Substitutions in a nanobody against a WYL domain

A lone tyrosine sits among arginines at the site studied here, a surface made mostly of strands on a WYL domain-containing protein from Bacillaceae. The binder is a 124-residue nanobody. All structures and binding effects below are computed from a model of the interface, not measured.

Target sequence: MHQLLNRSMIEHLPLEIIYHARDQSISQRLIRVIRMEEACCVAYCYTRKQVRTFRWDGILAVAVFRKNKGTEKRSGA

Starting binder sequence: QVQLVESGGGLVQAGDSLRVSCAGSGFISSINLMGWFRQAPGKEREFVASILLSGFALYADSVRGRFTISRDNAESMMYLQMNSLKPEDTAVYYCAADSDFEVDLQDEKSFTYWGQGTQVTVSS

Computed backbone of the complex, before any changes:
Amino acid sequence: MHQLLNRSMIEHLPLEIIYHARDQSISQRLIRVIRMEEACCVAYCYTRKQVRTFRWDGILAVAVFRKNKGTEKRSGA
Amino acid sequence: QVQLVESGGGLVQAGDSLRVSCAGSGFISSINLMGWFRQAPGKEREFVASILLSGFALYADSVRGRFTISRDNAESMMYLQMNSLKPEDTAVYYCAADSDFEVDLQDEKSFTYWGQGTQVTVSS
Repeated sequence: MHQLLNRSMIEHLPLEIIYHARDQSISQRLIRVIRMEEACCVAYCYTRKQVRTFRWDGILAVAVFRKNKGTEKRSGA
Repeated sequence: QVQLVESGGGLVQAGDSLRVSCAGSGFISSINLMGWFRQAPGKEREFVASILLSGFALYADSVRGRFTISRDNAESMMYLQMNSLKPEDTAVYYCAADSDFEVDLQDEKSFTYWGQGTQVTVSS
């Protein structure tokens, strides 16, 4: 998990995550890691089209996004 | 609980600089997210800039390169340095904050605590 997040930050690699939010919702997010901090991960969330922080303990799963590798869209359709 | 008070607003000419400040009181020693929003007459409140406890800062496109957000965690202060001011920057500027480490840095819904606002007026 940590190794993929670090690669996302260094290589600008999009990742898919399964995230358990504080309100107990579970969602799949497409992100690009900007900065790794002690308490959280700062990332651009393609799903929300916003920069967001993700709690480390909320990230349940991480995988490399495989569709068209390197998709960097700020807004989706 | 947490209270935020803005200061430093005023009337300036286009091209001038102005610094607005936000003083925090109450229990804010661990406030992670702080930011500035603004609201012009007849418009919705909009994001200006935000900054994390770590110093990571984010800016709206309309102010990038002209405005600089900073914070002094020891003094519980946040600042917005506004350079090259334009009439379009005229608005009430609001200080806002939140203690959560799960936040959208640009979304006003992520900010729990709000100040009363300070008026900035830029005449041409």

Numbering runs sequentially along each chain, without an antibody scheme. At the start, the binder's CDR3 lies along the target's Val51 to Thr53, pairing backbone to backbone through Val103 and Leu105. The binder's Glu102 reaches that tyrosine, Tyr19, while CDR2 covers the target's Ile34, Arg35 and Val42. Every substitution is in the binder, and each variant is built on the baseline, the best design so far.

Asp100Trp with Gln106Tyr seems to diminish predicted affinity sharply. In the baseline, Asp100 forms a salt bridge with the target's Arg22, and Gln106 grazes the target's Gln50 and Val51. The variant cannot be placed reliably, so its contacts are unknown. Two bulky rings may be hard to fit into this CDR3, but neither can be blamed alone.

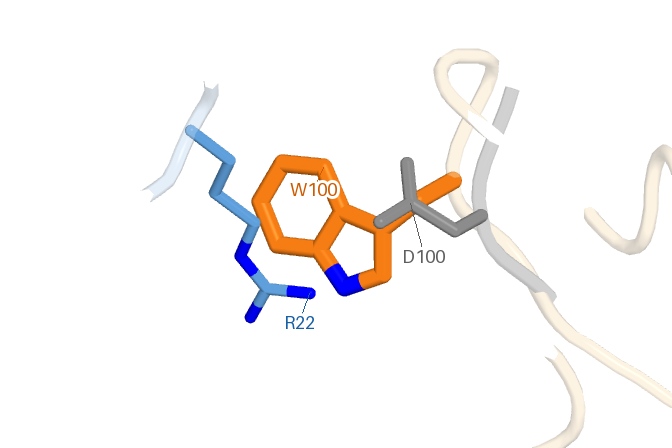
Asp100Trp beside the target's Arg22, with the old side chain gray, the new one orange and target residues blue. Only one of the repeated predictions is pictured each time, with dashes for its possible hydrogen bonds; some don't hold up in repeat predictions, and the text doesn't count them.

With Asp104His, the binder appears in the model to bind far less tightly. Asp104 forms salt bridges with the target's Arg48 and Arg52, and the histidine variant has no dependable pose. A largely neutral ring may suit this space between arginines poorly, though charge and shape change together here.

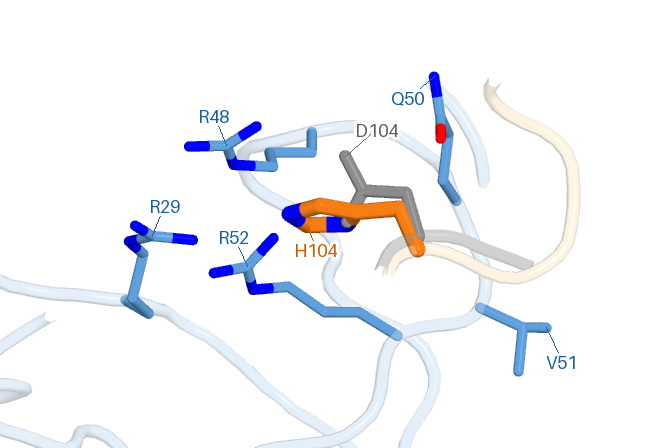
Asp104His, laid onto the earlier design's pose, near the target's Arg48, Gln50 and Arg52.

Versus the baseline, the Phe101Leu variant is probably the stronger binder, by prediction. Phenylalanine rests against the target's Ala39 and Cys40. Leucine keeps Ala39, trades Cys40 for Arg55 and preserves the backbone hydrogen bond to the target's Thr53. The neighboring Glu102 also gains contact with the target's Arg52, so the smaller side chain may let the loop settle better. Phe101Leu enters the baseline.

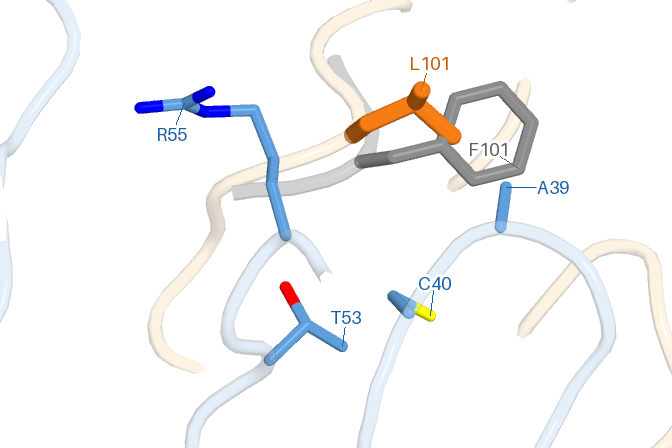
Phe101Leu with the target's Ala39, Cys40, Thr53 and Arg55.

Asp104Trp with Gln106Trp seems to lower computed affinity. Trp104 spreads across the target's Cys45, Arg48, Gln50 and Arg52 but gives up both salt bridges. Trp106 hydrogen bonds to the target's Gln50, replacing a bond to the Val51 backbone, and the binder's Val103 loses its packing against Thr53. The large rings may cover more surface at the cost of disturbing the paired strands.

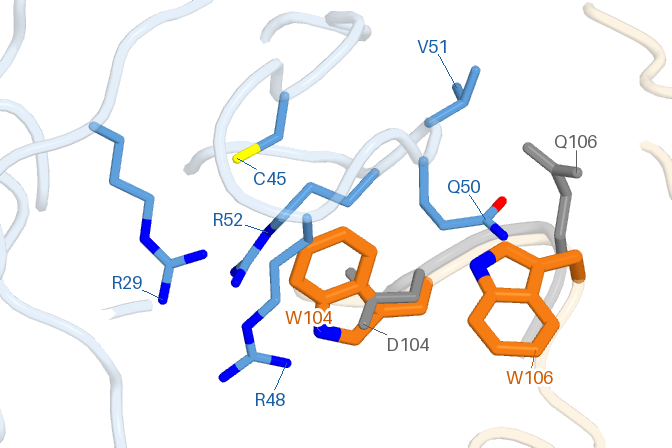
Asp104Trp and Gln106Trp with the target's Cys45, Arg48, Gln50, Val51 and Arg52.

With Asp100Ser, the binder is predicted to hold the target about as tightly. The salt bridge to the target's Arg22 disappears, and serine finds no lasting contact. That charge pair seems to add little, as is common when water competes for both partners. The baseline keeps Asp100.

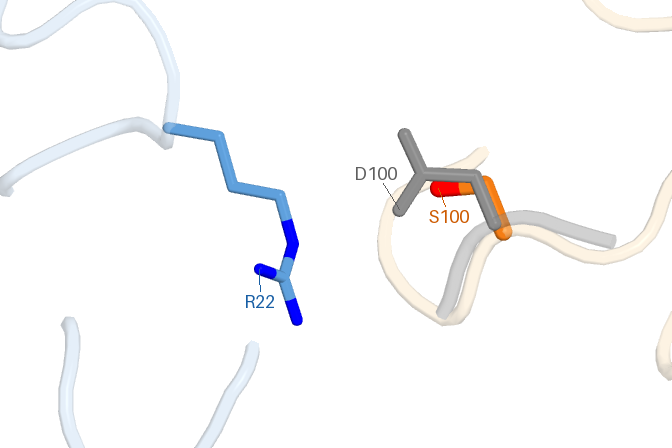
Asp100Ser beside the target's Arg22.

Against the baseline, the variant with Glu102Asp, Val103Ile and Gln106Asn is probably the weaker binder in the model. Aspartate, one carbon shorter, still hydrogen bonds to the target's Tyr19 and Arg22 backbone and pairs with Arg52, but loses Ala21 and the Arg55 salt bridge. Ile103 keeps the backbone bonds to the target's Thr53 without packing against it, Asn106 loses the bond to Val51, and the binder's Leu101 leaves Ala39. Shorter reach at 102 is one plausible cause among several.

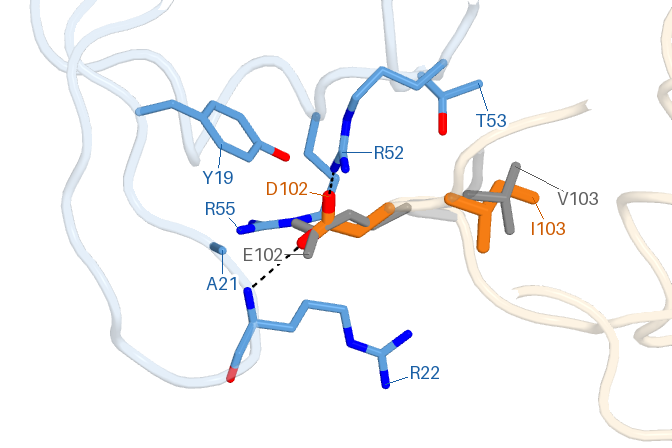
Glu102Asp and Val103Ile with the target's Tyr19, Ala21, Arg22, Arg52, Thr53 and Arg55.

Asp107Gln seems to leave predicted affinity intact. Aspartate only brushes the target's Arg48 and Gln50, whereas glutamine lies against Gln50 and hydrogen bonds to it. A new bond at the rim may merely replace one to water. The substitution is not kept.

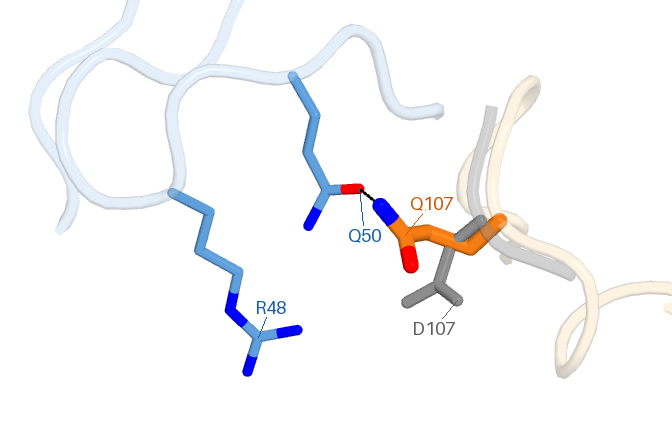
Asp107Gln near the target's Arg48 and Gln50.

With Asn32Phe and Leu101Tyr, the binder appears to bind just as tightly in the model. Asn32, in CDR1, has no regular partner, while phenylalanine reaches the target's Cys40 and Thr53. Tyr101 makes the same contacts as leucine, but Glu102 no longer leans on the target's Arg52. A gain and a loss may cancel, or both substitutions may be neutral. Neither is carried forward from this variant.

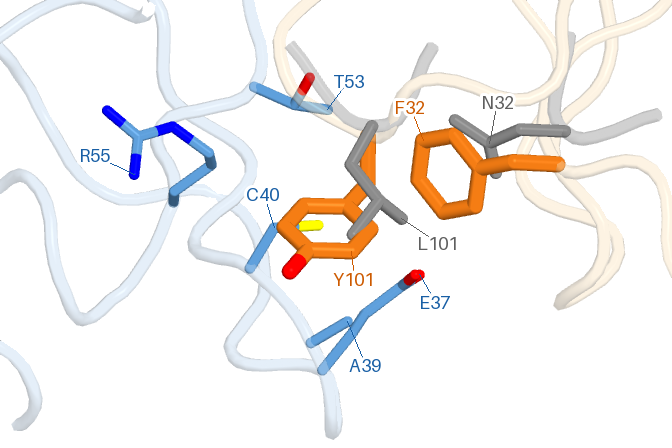
Leu101Tyr and Asn32Phe with the target's Ala39, Cys40, Thr53 and Arg55.

The variant with Leu53Arg, Leu101Ile and Val103Asp is predicted to be about as good a binder as the baseline. Binder position 53 makes no sustained contact either way, and Ile101 reproduces leucine's contacts. Asp103 loses side-chain packing with the target's Thr53 but keeps the backbone bonds, while the binder's Leu105 picks up contact with that threonine. Position 103 seems to work mainly through its main chain. The baseline stands.

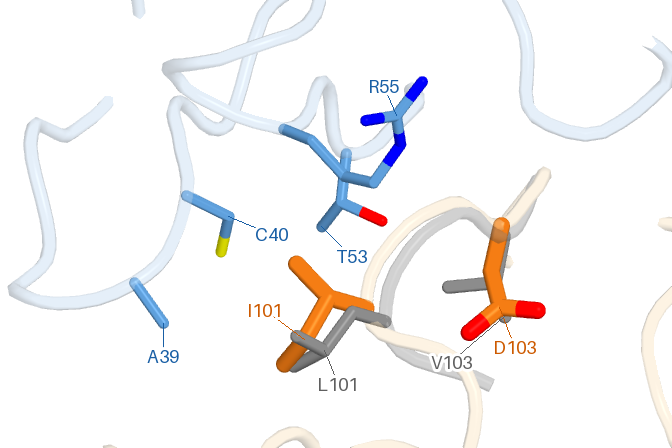
Leu101Ile and Val103Asp with the target's Ala39, Cys40, Thr53 and Arg55.

Val103Asn with Leu105Asn seems to cut modelled affinity severely. The original residues pair with the backbone of the target's Thr53 and Val51, and Leu105 also lies against Val51 and Arg52. No reliable arrangement emerges for the variant. Asparagine is a poor strand former and removes nonpolar surface. Since 103 has already tolerated aspartate, suspicion falls more on 105, though it is not tested alone.

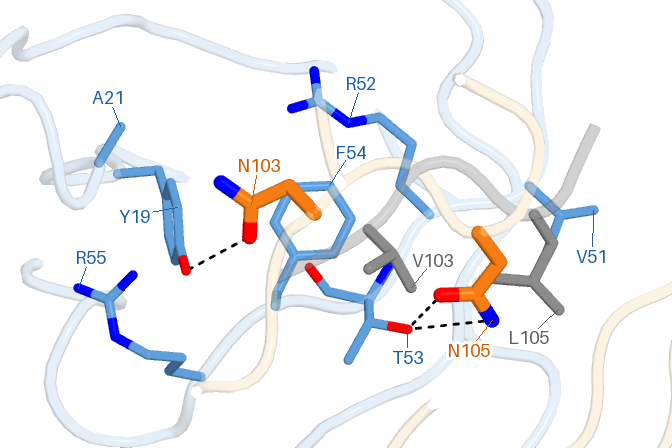
Val103Asn and Leu105Asn with the target's Val51, Arg52 and Thr53 and their neighbors.

With Leu58Phe and Asp100Ser, the binder is expected to bind about as tightly. Phe58 covers the target's Val51 as leucine does, so the larger group finds no new partner. Ser100 only skims the target's Arg22, again giving up the salt bridge without evident cost. The baseline is unchanged.

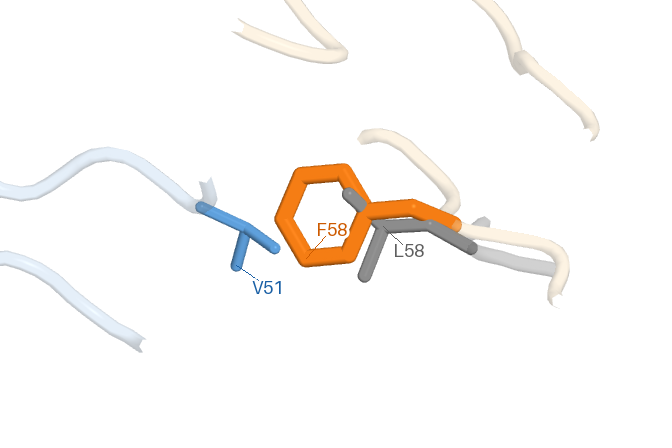
Leu58Phe beside the target's Val51.

Versus the baseline, the Asn32Phe and Gln106Gly variant is probably the stronger binder, as computed. Phe32 again adds contact with the target's Cys40 and Thr53. Gly106 bonds through its backbone to the target's Gln50, replacing glutamine's bond to Val51. Asp104 now also nestles against the target's Arg48 and Gln50, although Glu102 loses packing with Arg52. Glycine may free the loop to fit more closely, but the credit cannot be divided. Both substitutions enter the baseline.

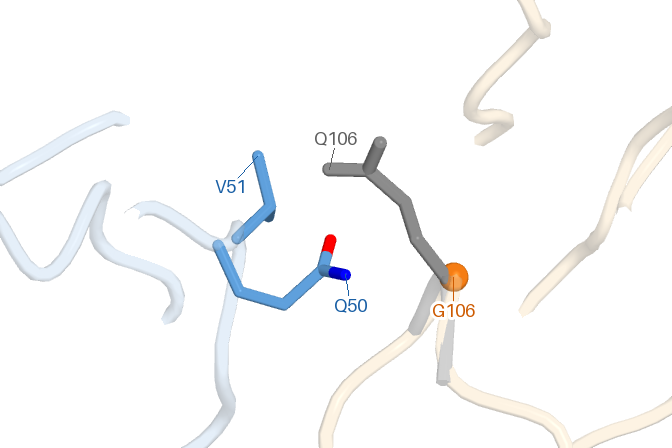
Gln106Gly with the target's Gln50 and Val51.

Asp104Thr with Thr112Ser seems to preserve predicted affinity. Thr104 loses the salt bridges to the target's Arg48 and Arg52 yet still rests against Gln50 and Arg52. Gly106 loses its bond to the target's Gln50, and position 112 has no stable contact before or after. A compact side chain can apparently stand in for the charge at 104, which suggests histidine's difficulty involves shape. Neither substitution is kept.

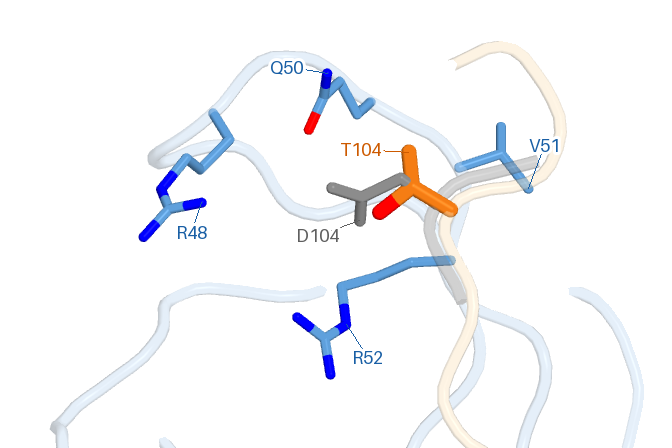
Asp104Thr with the target's Arg48, Gln50, Val51 and Arg52.

With Leu53Ile, Glu102Asp and Leu105Tyr, the binder appears in the model to bind much less tightly. No trustworthy pose is found. Leu53 has no regular target partner, but Glu102 ties together the target's Tyr19, Arg22, Arg52 and Arg55, and Leu105 sits on Val51 and Arg52. Shortening one and enlarging the other may upset both anchors, though their separate effects are unknown.

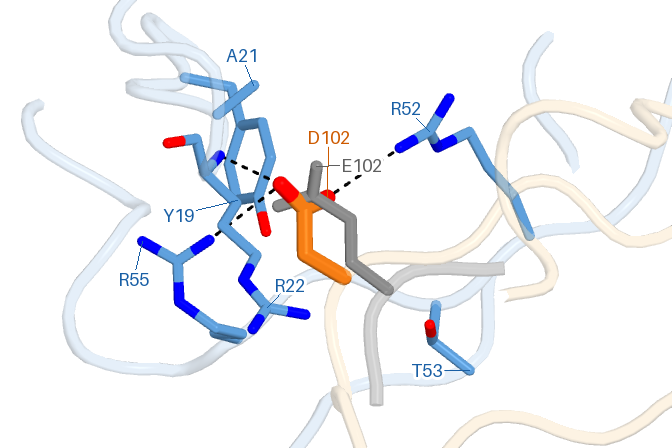
Glu102Asp with the target's Tyr19, Ala21, Arg22, Arg52, Thr53 and Arg55.

The variant with Leu53Lys, Asp100Ser and Asp104Ile is predicted to be a stronger binder than the baseline. Lys53 stays clear of the target, and Ser100 hydrogen bonds to the target's Arg22 in place of the salt bridge. Ile104 drops its predecessor's salt bridges and lies against the target's Gln50 and Arg52, whose aliphatic stems may suit a branched hydrocarbon. Glu102 gains packing with the target's Arg55, while Phe32 loses Cys40 and Gly106 loses its bond to Gln50. These contacts do not clearly explain the gain. All three substitutions enter the baseline.

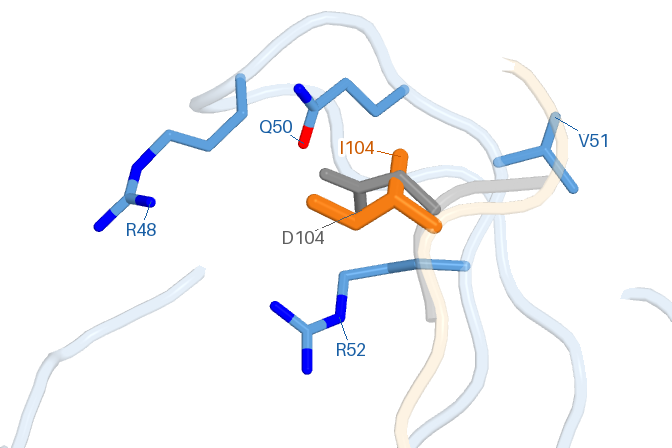
Asp104Ile with the target's Arg48, Gln50, Val51 and Arg52.

Ser100Asp seems to leave computed affinity intact. Restoring aspartate restores the salt bridge to the target's Arg22, with no clear benefit over serine's hydrogen bond. The preceding gain therefore probably comes from Asp104Ile, Leu53Lys or both. Ser100 stays.

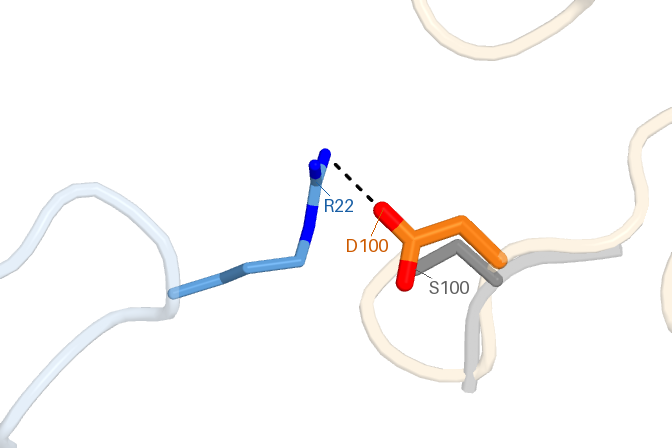
Ser100Asp beside the target's Arg22.

The best design overall carries Asn32Phe, Leu53Lys, Asp100Ser, Phe101Leu, Asp104Ile and Gln106Gly. It is predicted to bind far better than the starting nanobody, and its interface is modelled with confidence.

Final binder sequence: QVQLVESGGGLVQAGDSLRVSCAGSGFISSIFLMGWFRQAPGKEREFVASILKSGFALYADSVRGRFTISRDNAESMMYLQMNSLKPEDTAVYYCAADSSLEVILGDEKSFTYWGQGTQVTVSS

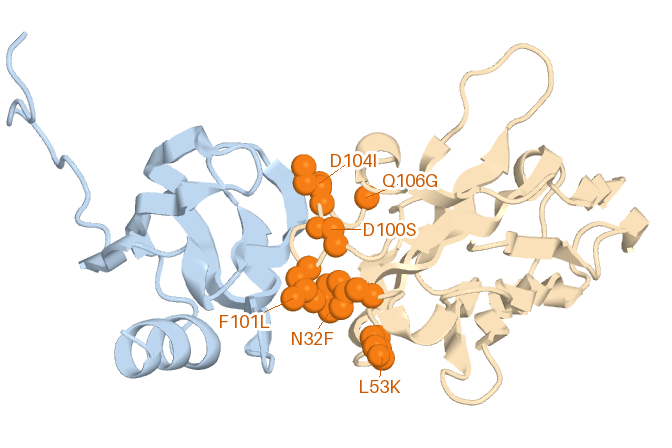
The whole final complex, with the target pale blue, the binder pale orange and side chains that differ from the start as orange spheres.

For this target, the predictions favor a CDR3 that pairs with the backbone of Val51 and Thr53 through binder positions 105 and 103. Leucine is the safest choice at 105, whereas 103 allows some variety. They favor keeping glutamate at 102, long enough to reach the target's Tyr19, Arg22 and Arg55 together. Leucine is preferred to phenylalanine at 101, and a compact residue suits 104, with isoleucine in the best design. Serine or aspartate serves at 100, and Phe32 and Gly106 are favored as a pair. In CDR2, Leu58 covers the target's Val51, while Phe56 against Ile34, Arg35 and Val42 and Ser54 bonded to Glu37 persist but are untested.

The predictions argue against histidine at 104 and against combinations that put large rings at 100, 104 or 106, shorten Glu102 or replace Leu105. Despite the target's many arginines, they favor a close fit along its strand over an acid for every positive charge.